Designing a minibinder for carboxymuconolactone decarboxylase

An arginine stands out at the edge of this binding site, offering both a positive charge and a long side chain to lean against. It belongs to the target, carboxymuconolactone decarboxylase from Gammaproteobacteria, and borders a largely hydrophobic helical surface. All structures and changes in binding described here are computed, with nothing measured.

Target sequence: MKLTDKLSKETIELMQRFNDDAVRRLNDDLYPIAPDLVEMLIDSIYGNIYQRGVLSIKERHIATLSALIAMGSSERQLSFQGLAAYKLGITKEEIQEILIQNAIFSGFTRAMNAAVVLDEVHKKYLQGKDNEA

Starting binder, 78 residues: MIEELLRLTDYLEENFDPDIFFYFSFFIYHFFYEDPERLATLTEEDRDIFFDGEQNPDNEDLYYAAVRLAREKLEALQ

A model of the two together, with the target as the first chain:
């Protein structure tokens, strides 16, 4: 049974907006090993949290990025969620505003470390966008 | 749940895979922190090992320390 057989179309579409490769990894690599855990993960994040109506998907992801910056999250996590931010329509200018605000509330070092990572992510996003049809 | 987590530890021990380890860290947190009895099996040092792996998934020493600890704790609960 494929993971995609168990999920709503809306949930799958939301996951693909975040990262197409993540959908493949979860379906091909993780689901055969741990199907119940994968279903729990996806329902929690993509099937519930990001589909609640009070905040838009974009607003929720801005909140996610701010939390990750403040925590000093790893380059890997920031890169993943940063690429997702651009795919969700968060602009480079909006990312800059998030970083400026975090410099005050989370400290300059965490904001600067995140800025370096998110700048590289933006370059990768532009390269991927140029390669699309 | 324990069976799936143990299969995932098998995978992570055989394959250095920081992307899959990220999801593993989420599952480990959920499994231990939702049950007071399971949470009680973790010392402060155990929790630090899991946290360090989560924050540094590309560091092989920290990655494998977290995976080995997870296996130890899961096997003790079987």
């Amino acid at each position: 049974m494929k993971l995609t057989d168990k999920l709503s179309k809306e949930t799958i579409e939301l996951m693909q907006r975040f990262n197409d490769d993540a959908v493949r990894r979860l379906n091909d690599d993780l689901y055969p090993i741990a199907p119940d855990l994968v279903e729990m993960l996806i329902d929690s994040i993509y099937g519930n949290i990001y589909q609640r109506g009070v905040l838009s998907i974009k607003e929720r992801h801005i909140a996610t990025l701010s939390a990750l910056i403040a925590m000093g999250s790893s380059e890997r996590q920031l890169s993943f969620q940063g690429l997702a931010a651009y795919k969700l329509g968060i602009t480079k200018e909006e990312i800059q505003e998030i970083l400026i605000q975090n410099a005050i509330f989370s400290g300059f070092t965490r904001a600067m470390n995140a800025a370096v990572v998110l700048d590289e992510v933006h370059k990768k996003y532009l390269q991927g966008k140029d390669n699309e049809a | 749940m324990i069976e799936e987590l143990l299969r995932l530890t098998d995978y992570l021990e055989e394959n250095f895979d920081p992307d899959i380890f990220f999801y593993f860290s989420f599952f480990i947190y959920h499994f231990f922190y939702e049950d007071p009895e399971r949470l009680a099996t973790l010392t402060e040092e155990d929790r630090d090992i899991f946290f360090d792996g989560e924050q540094n998934p590309d560091n092989e020493d920290l990655y494998y320390a977290a995976v080995r600890l997870a296996r130890e704790k899961l096997e003790a609960l079987q």

That arginine, Arg76, forms salt bridges with binder Asp19 and Asp58, while target Arg25 pairs with binder Asp17 and Asp19. The binder's first two helices cover the target's Leu30, Ile33, Leu37, Met40 and Leu41. Each mutant is compared with the parent sequence, meaning the best design so far, and every edit is in the binder.

The first mutant combines S25P in helix 2 with F51R and D52N in helix 4, replacing residues that have no lasting contact with the target. Predicted affinity rises sharply, and this becomes the parent sequence. The new residues also stay clear, but binder Phe22 gains target Phe80, Phe26 gains Met40 and Pro57 gains Arg76, while binder Leu8 and Tyr23 lose some packing. The benefit is probably an indirect adjustment of fit, which cannot be assigned to any one edit.

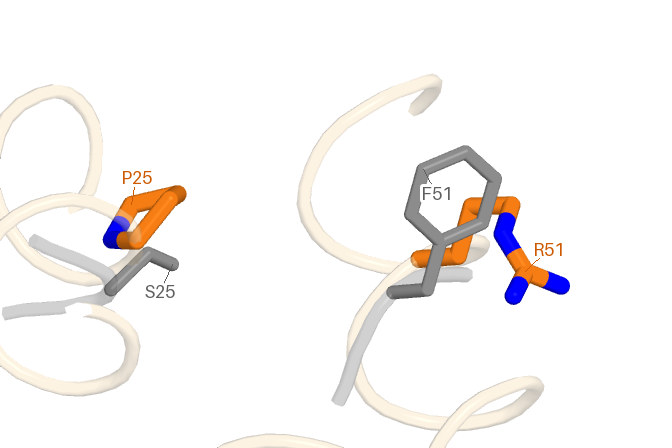
F51R and S25P, with old side chains gray and new ones orange; target residues, blue in close-ups, are too distant to appear here. Throughout, dashed lines are the polar contacts of just the one model drawn; the discussion ignores those that don't recur across predictions.

R7M replaces a helix 1 arginine that hydrogen-bonds to the backbone of target Ile33, and P18E a helix 2 proline that grazes Arg76. The result is a large predicted loss. Met7 rests against Ile33 without the hydrogen bond, and Glu18 pairs with Arg76 while binder Asp58 lets go of it. The new salt bridge seems merely to displace an existing one.

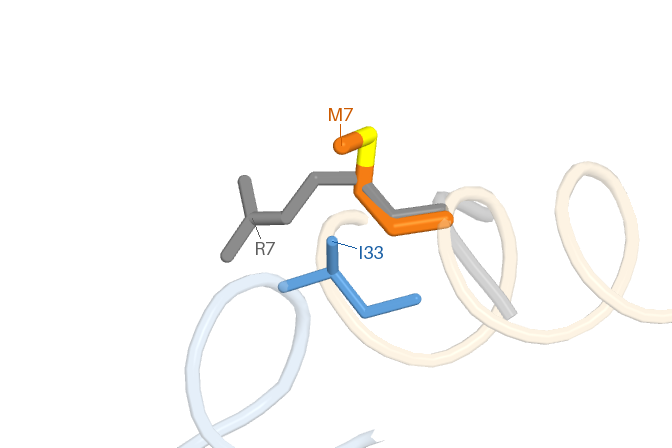
R7M beside target Ile33.

R7L edits the same arginine, alongside Y23F and F26Y in helix 2, where Tyr23 touches target Leu26 and Leu41, and Phe26 touches Met40 and Leu41. This mutant is far inferior by the score. Phe23 adds target Leu30, but Leu7 only brushes Ile33 and Tyr26 loses Met40. The lost hydrogen bond and a hydroxyl in nonpolar surroundings may both contribute.

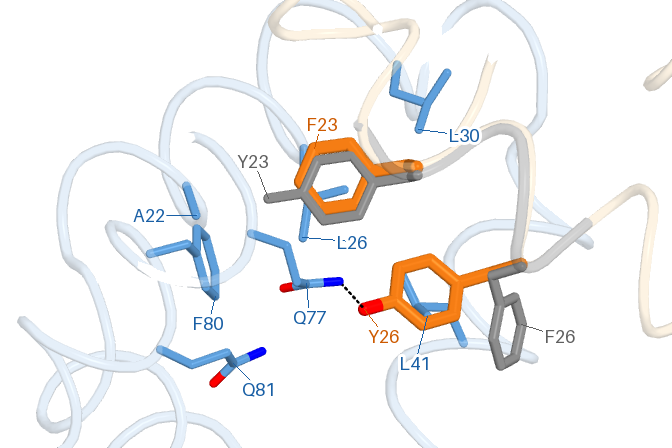
Y23F and F26Y among target Leu26, Leu30, Leu41 and Phe80.

F16R changes a loop residue off the interface, I20Y one lying against target Arg25 and Leu30, and F22D a ring resting on Arg76, Gln77 and Phe80. Predicted affinity falls steeply. The binder cannot be placed reliably, so its new contacts are unknown, though a small, charged aspartate is unlikely to reproduce the ring's packing.

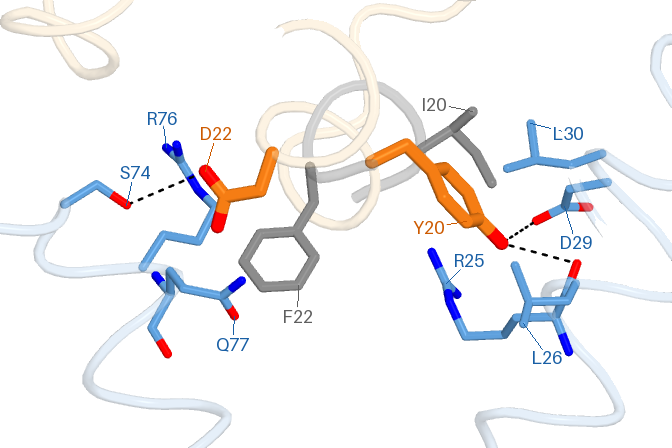
I20Y and F22D with target Arg25, Leu30, Arg76 and Gln77.

Next come E4W, P18E and I20E. Binder Glu4, in helix 1, hydrogen-bonds to the backbone of target Asp36 and Leu37, while Pro18 lies by Arg76 and Ile20 by Arg25 and Leu30. A large predicted loss follows, with no dependable pose. Glu4 probably caps the start of a target helix, where exposed backbone amides welcome a carboxylate, and tryptophan cannot do that job.

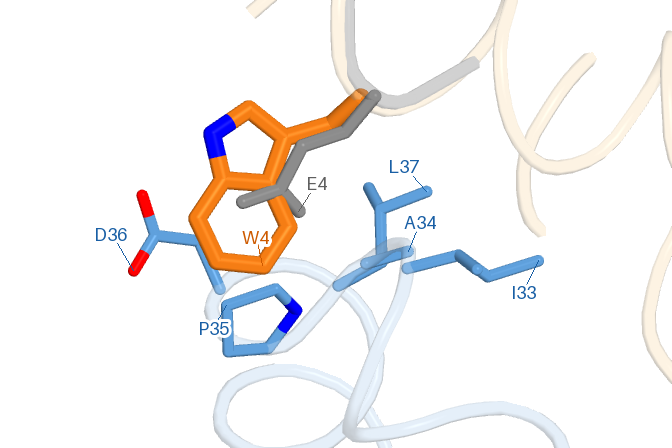
E4W, overlaid on the parent's pose, with target Ile33 through Leu37.

R7A and F26D replace the binder's link to the Ile33 backbone and its ring over Met40 and Leu41. By the score, the pair is much inferior. Ala7 hardly reaches Ile33, and Asp26 makes no stable contact. Burying a charge is costly, which plausibly keeps aspartate off this greasy patch.

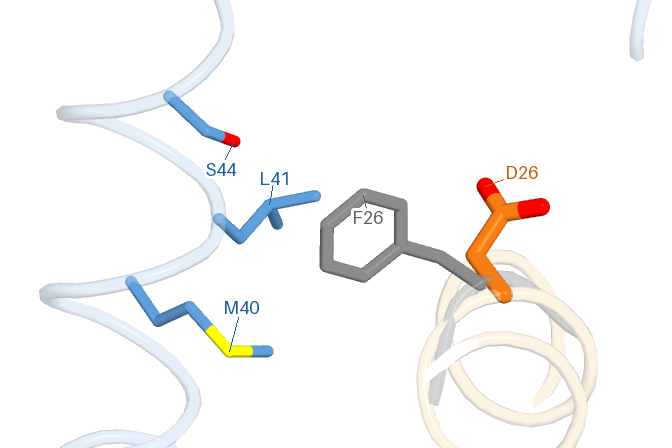
F26D near target Met40, Leu41 and Ser44.

D17Y and D58Y alter the loop aspartates that pair with target Arg25 and Arg76, respectively. Predicted affinity drops a long way. The modelled placement is uncertain, but neutral tyrosines cannot form salt bridges, suggesting that charge pairing matters at one or both positions.

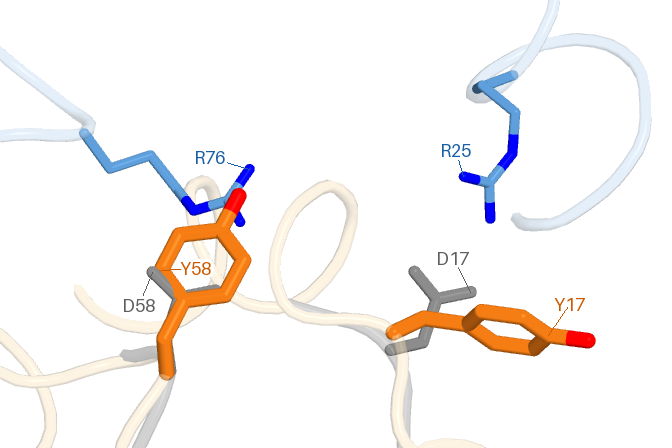
D17Y and D58Y, overlaid on the parent's pose, with target Arg25 and Arg76.

Another mutant carries E4A at the backbone-binding glutamate, Y11R at a helix 1 tyrosine touching target Ile33, and Y23L over Leu26 and Leu41. The predicted loss is large. No trustworthy pose emerges; alanine's inability to form side-chain hydrogen bonds and the removal of aromatic surface are both possible causes.

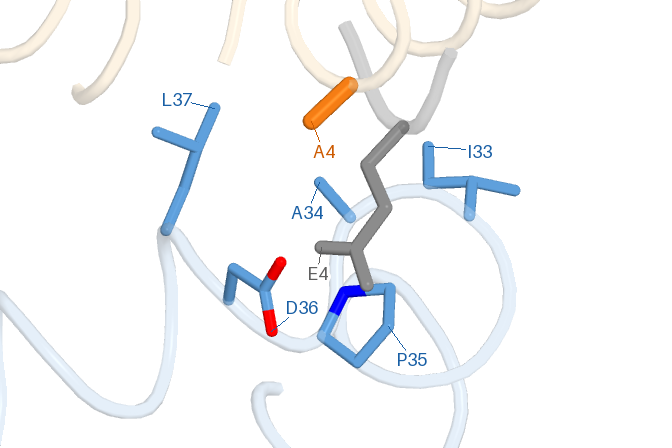
E4A facing target Ile33 through Leu37.

Y11K and F26M change the rings on target Ile33 and on Met40 and Leu41, while Q55L changes a helix 4 residue skimming the target's Gly72 to Ser74 loop. This combination is far inferior by the score. Lys11 keeps Ile33, Met26 trades Met40 for Ile45, and Leu55 still only skims the loop. Neighbouring contacts shift too, with binder Pro57 leaving Arg76. Flexible chains may support this interface less well than rings.

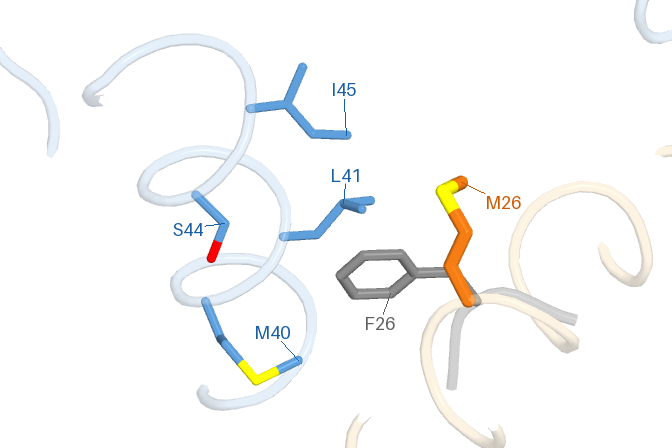
F26M with target Met40, Leu41, Ser44 and Ile45.

M1N, at a terminal residue lightly touching target Leu37, joins E4H at the Asp36 and Leu37 backbone and Y11K at Ile33. Predicted affinity falls heavily, and the binder's position is unresolved. Histidine may be a poor substitute for the carboxylate, although the other edits could share the blame.

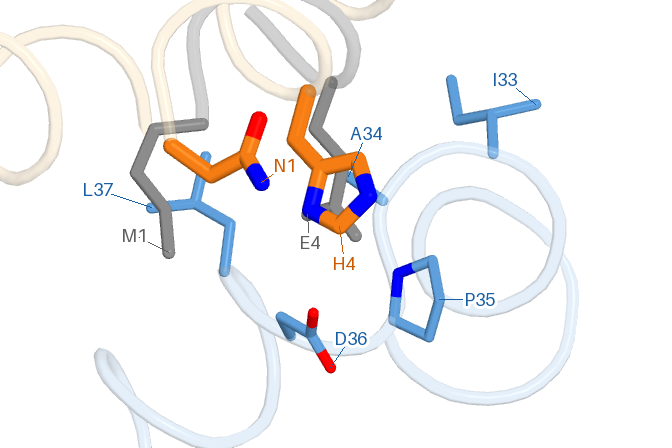
E4H and M1N near target Ile33 through Leu37.

P57I changes a loop proline lying on target Arg76, while L62V and E75K change helix 5 residues away from the interface. Predicted affinity is essentially unchanged, and the parent sequence stays. Ile57 keeps the Arg76 contact and the others remain uninvolved, so either nonpolar side chain appears to serve at position 57.

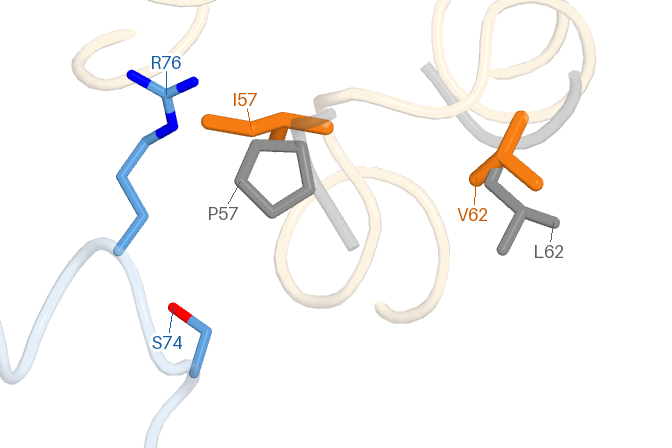
P57I and L62V, with target Ser74 and Arg76.

E4D shortens the backbone-binding glutamate, Y23F trims the tyrosine on target Leu26 and Leu41, and D58A removes a partner of Arg76. The outcome is a large predicted loss, without a reliable pose. Aspartate may lack the reach needed at position 4, but the missing charge at 58 could equally be responsible.

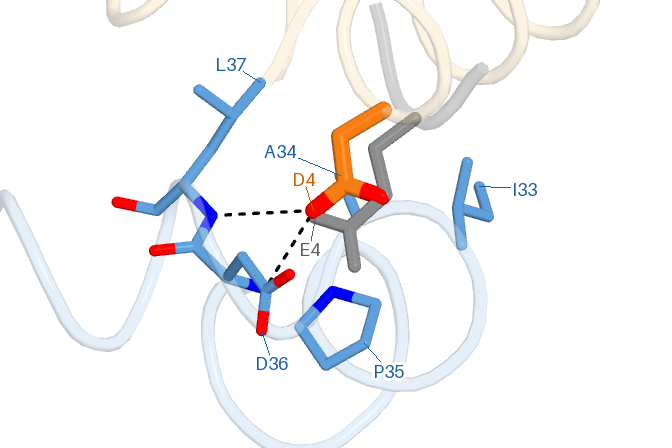
E4D beside target Ile33 through Leu37.

L5W, D17F and I20W put aromatic rings in place of a leucine on target Leu37, an aspartate paired with Arg25, and an isoleucine on Arg25 and Leu30. The mutant proves much inferior by the score. With no credible placement to inspect, crowding and the loss of a salt bridge remain only likely explanations.

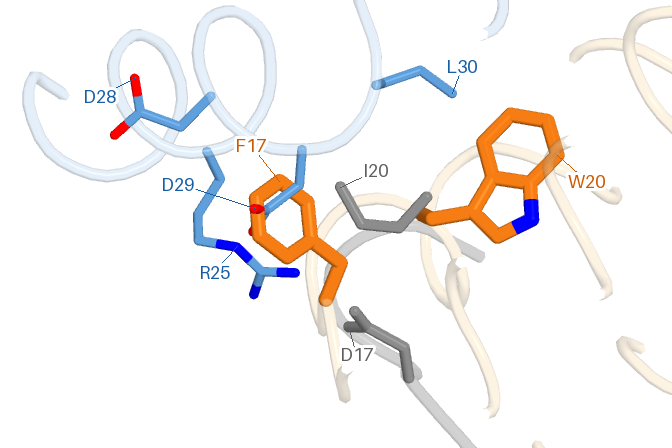
D17F and I20W, overlaid on the parent's pose, with target Arg25, Asp28, Asp29 and Leu30.

Y23W and F27Y both lie in helix 2, where Tyr23 touches target Leu26 and Leu41, and Phe27 touches Leu30, Leu37, Met40 and Leu41. There is a clear predicted gain, and both edits enter the parent sequence. Trp23 keeps the old contacts and extends to target Met15 and Phe80. Tyr27 gives up Leu30 and Met40 but hydrogen-bonds to the Leu37 backbone, while binder Leu8 settles onto Leu30 and Leu37. The larger ring probably fills spare hydrophobic space and the hydroxyl finds a polar partner, though their contributions cannot be separated.

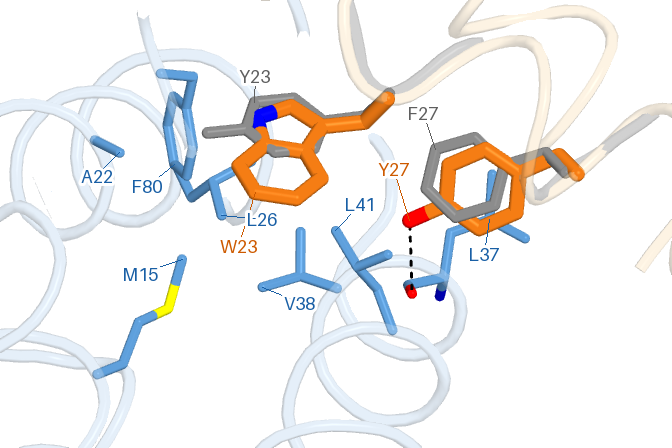
Y23W and F27Y among target Met15, Leu26, Leu37, Leu41 and Phe80.

F22L replaces the ring on target Arg76, Gln77 and Phe80, and F26Q the ring now on Met40, Leu41 and Ser44. Against the new parent sequence, predicted affinity falls sharply. Leu22 misses Phe80, Gln26 holds no steady contact, and binder Trp23 loses Met15. These phenylalanines may both cover the target and help seat their neighbours.

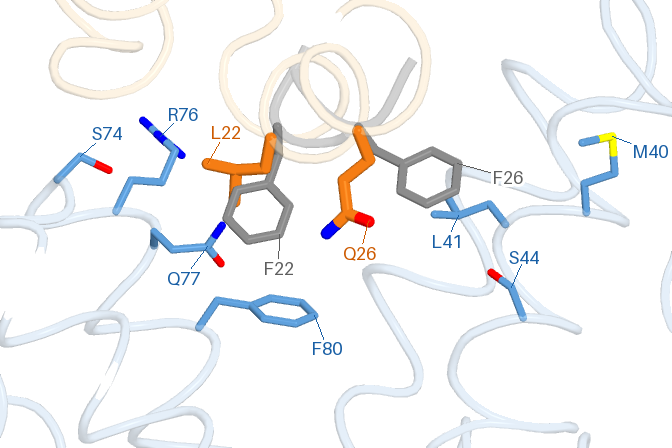
F22L and F26Q with target Met40, Leu41, Arg76 and Phe80.

I20R edits the isoleucine against target Arg25, and Q55I a glutamine that now hydrogen-bonds to the backbone of target Ser74. The predicted loss is large and the pose uncertain. Arg20 would plausibly repel Arg25, and isoleucine's side chain cannot supply the hydrogen bond.

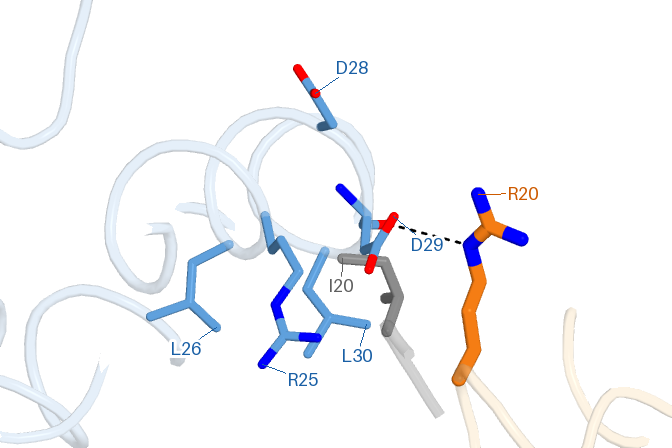
I20R near target Arg25, Asp29 and Leu30.

The best design overall carries S25P, F51R, D52N, Y23W and F27Y. It is far superior to the start by the score, and its interface is predicted with confidence.

Final sequence: MIEELLRLTDYLEENFDPDIFFWFPFYIYHFFYEDPERLATLTEEDRDIFRNGEQNPDNEDLYYAAVRLAREKLEALQ

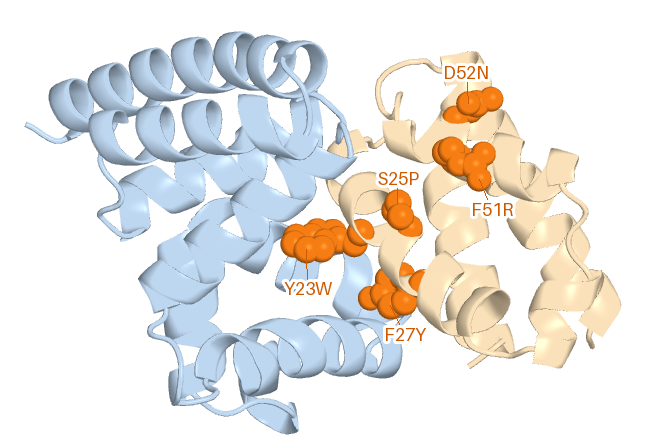
The final complex, with the target pale blue, the binder pale orange and side chains that differ from the start as orange spheres.

The predictions favor an aromatic face on binder helix 2: Phe22 against target Arg76 and Phe80, Trp23 reaching Met15 and Leu26, Phe26 over Met40 and Leu41, and Tyr27 bonded to the Leu37 backbone. Around it, they favor acidic residues at binder positions 17, 19 and 58 for target Arg25 and Arg76, a compact hydrophobic residue at 20, and tyrosine at 11. Binder Glu4, Arg7 and Gln55 supply polar side chains for the target's exposed backbone, and residues outside the interface can also influence the fit.

Because the edits come in groups, each positional preference is an inference. Taken together, the predictions argue against replacing Glu4 or Arg7, neutralizing the loop aspartates, adding bulk or charge at 20, and exchanging the phenylalanines at 22 and 26 for smaller, more flexible or more polar side chains.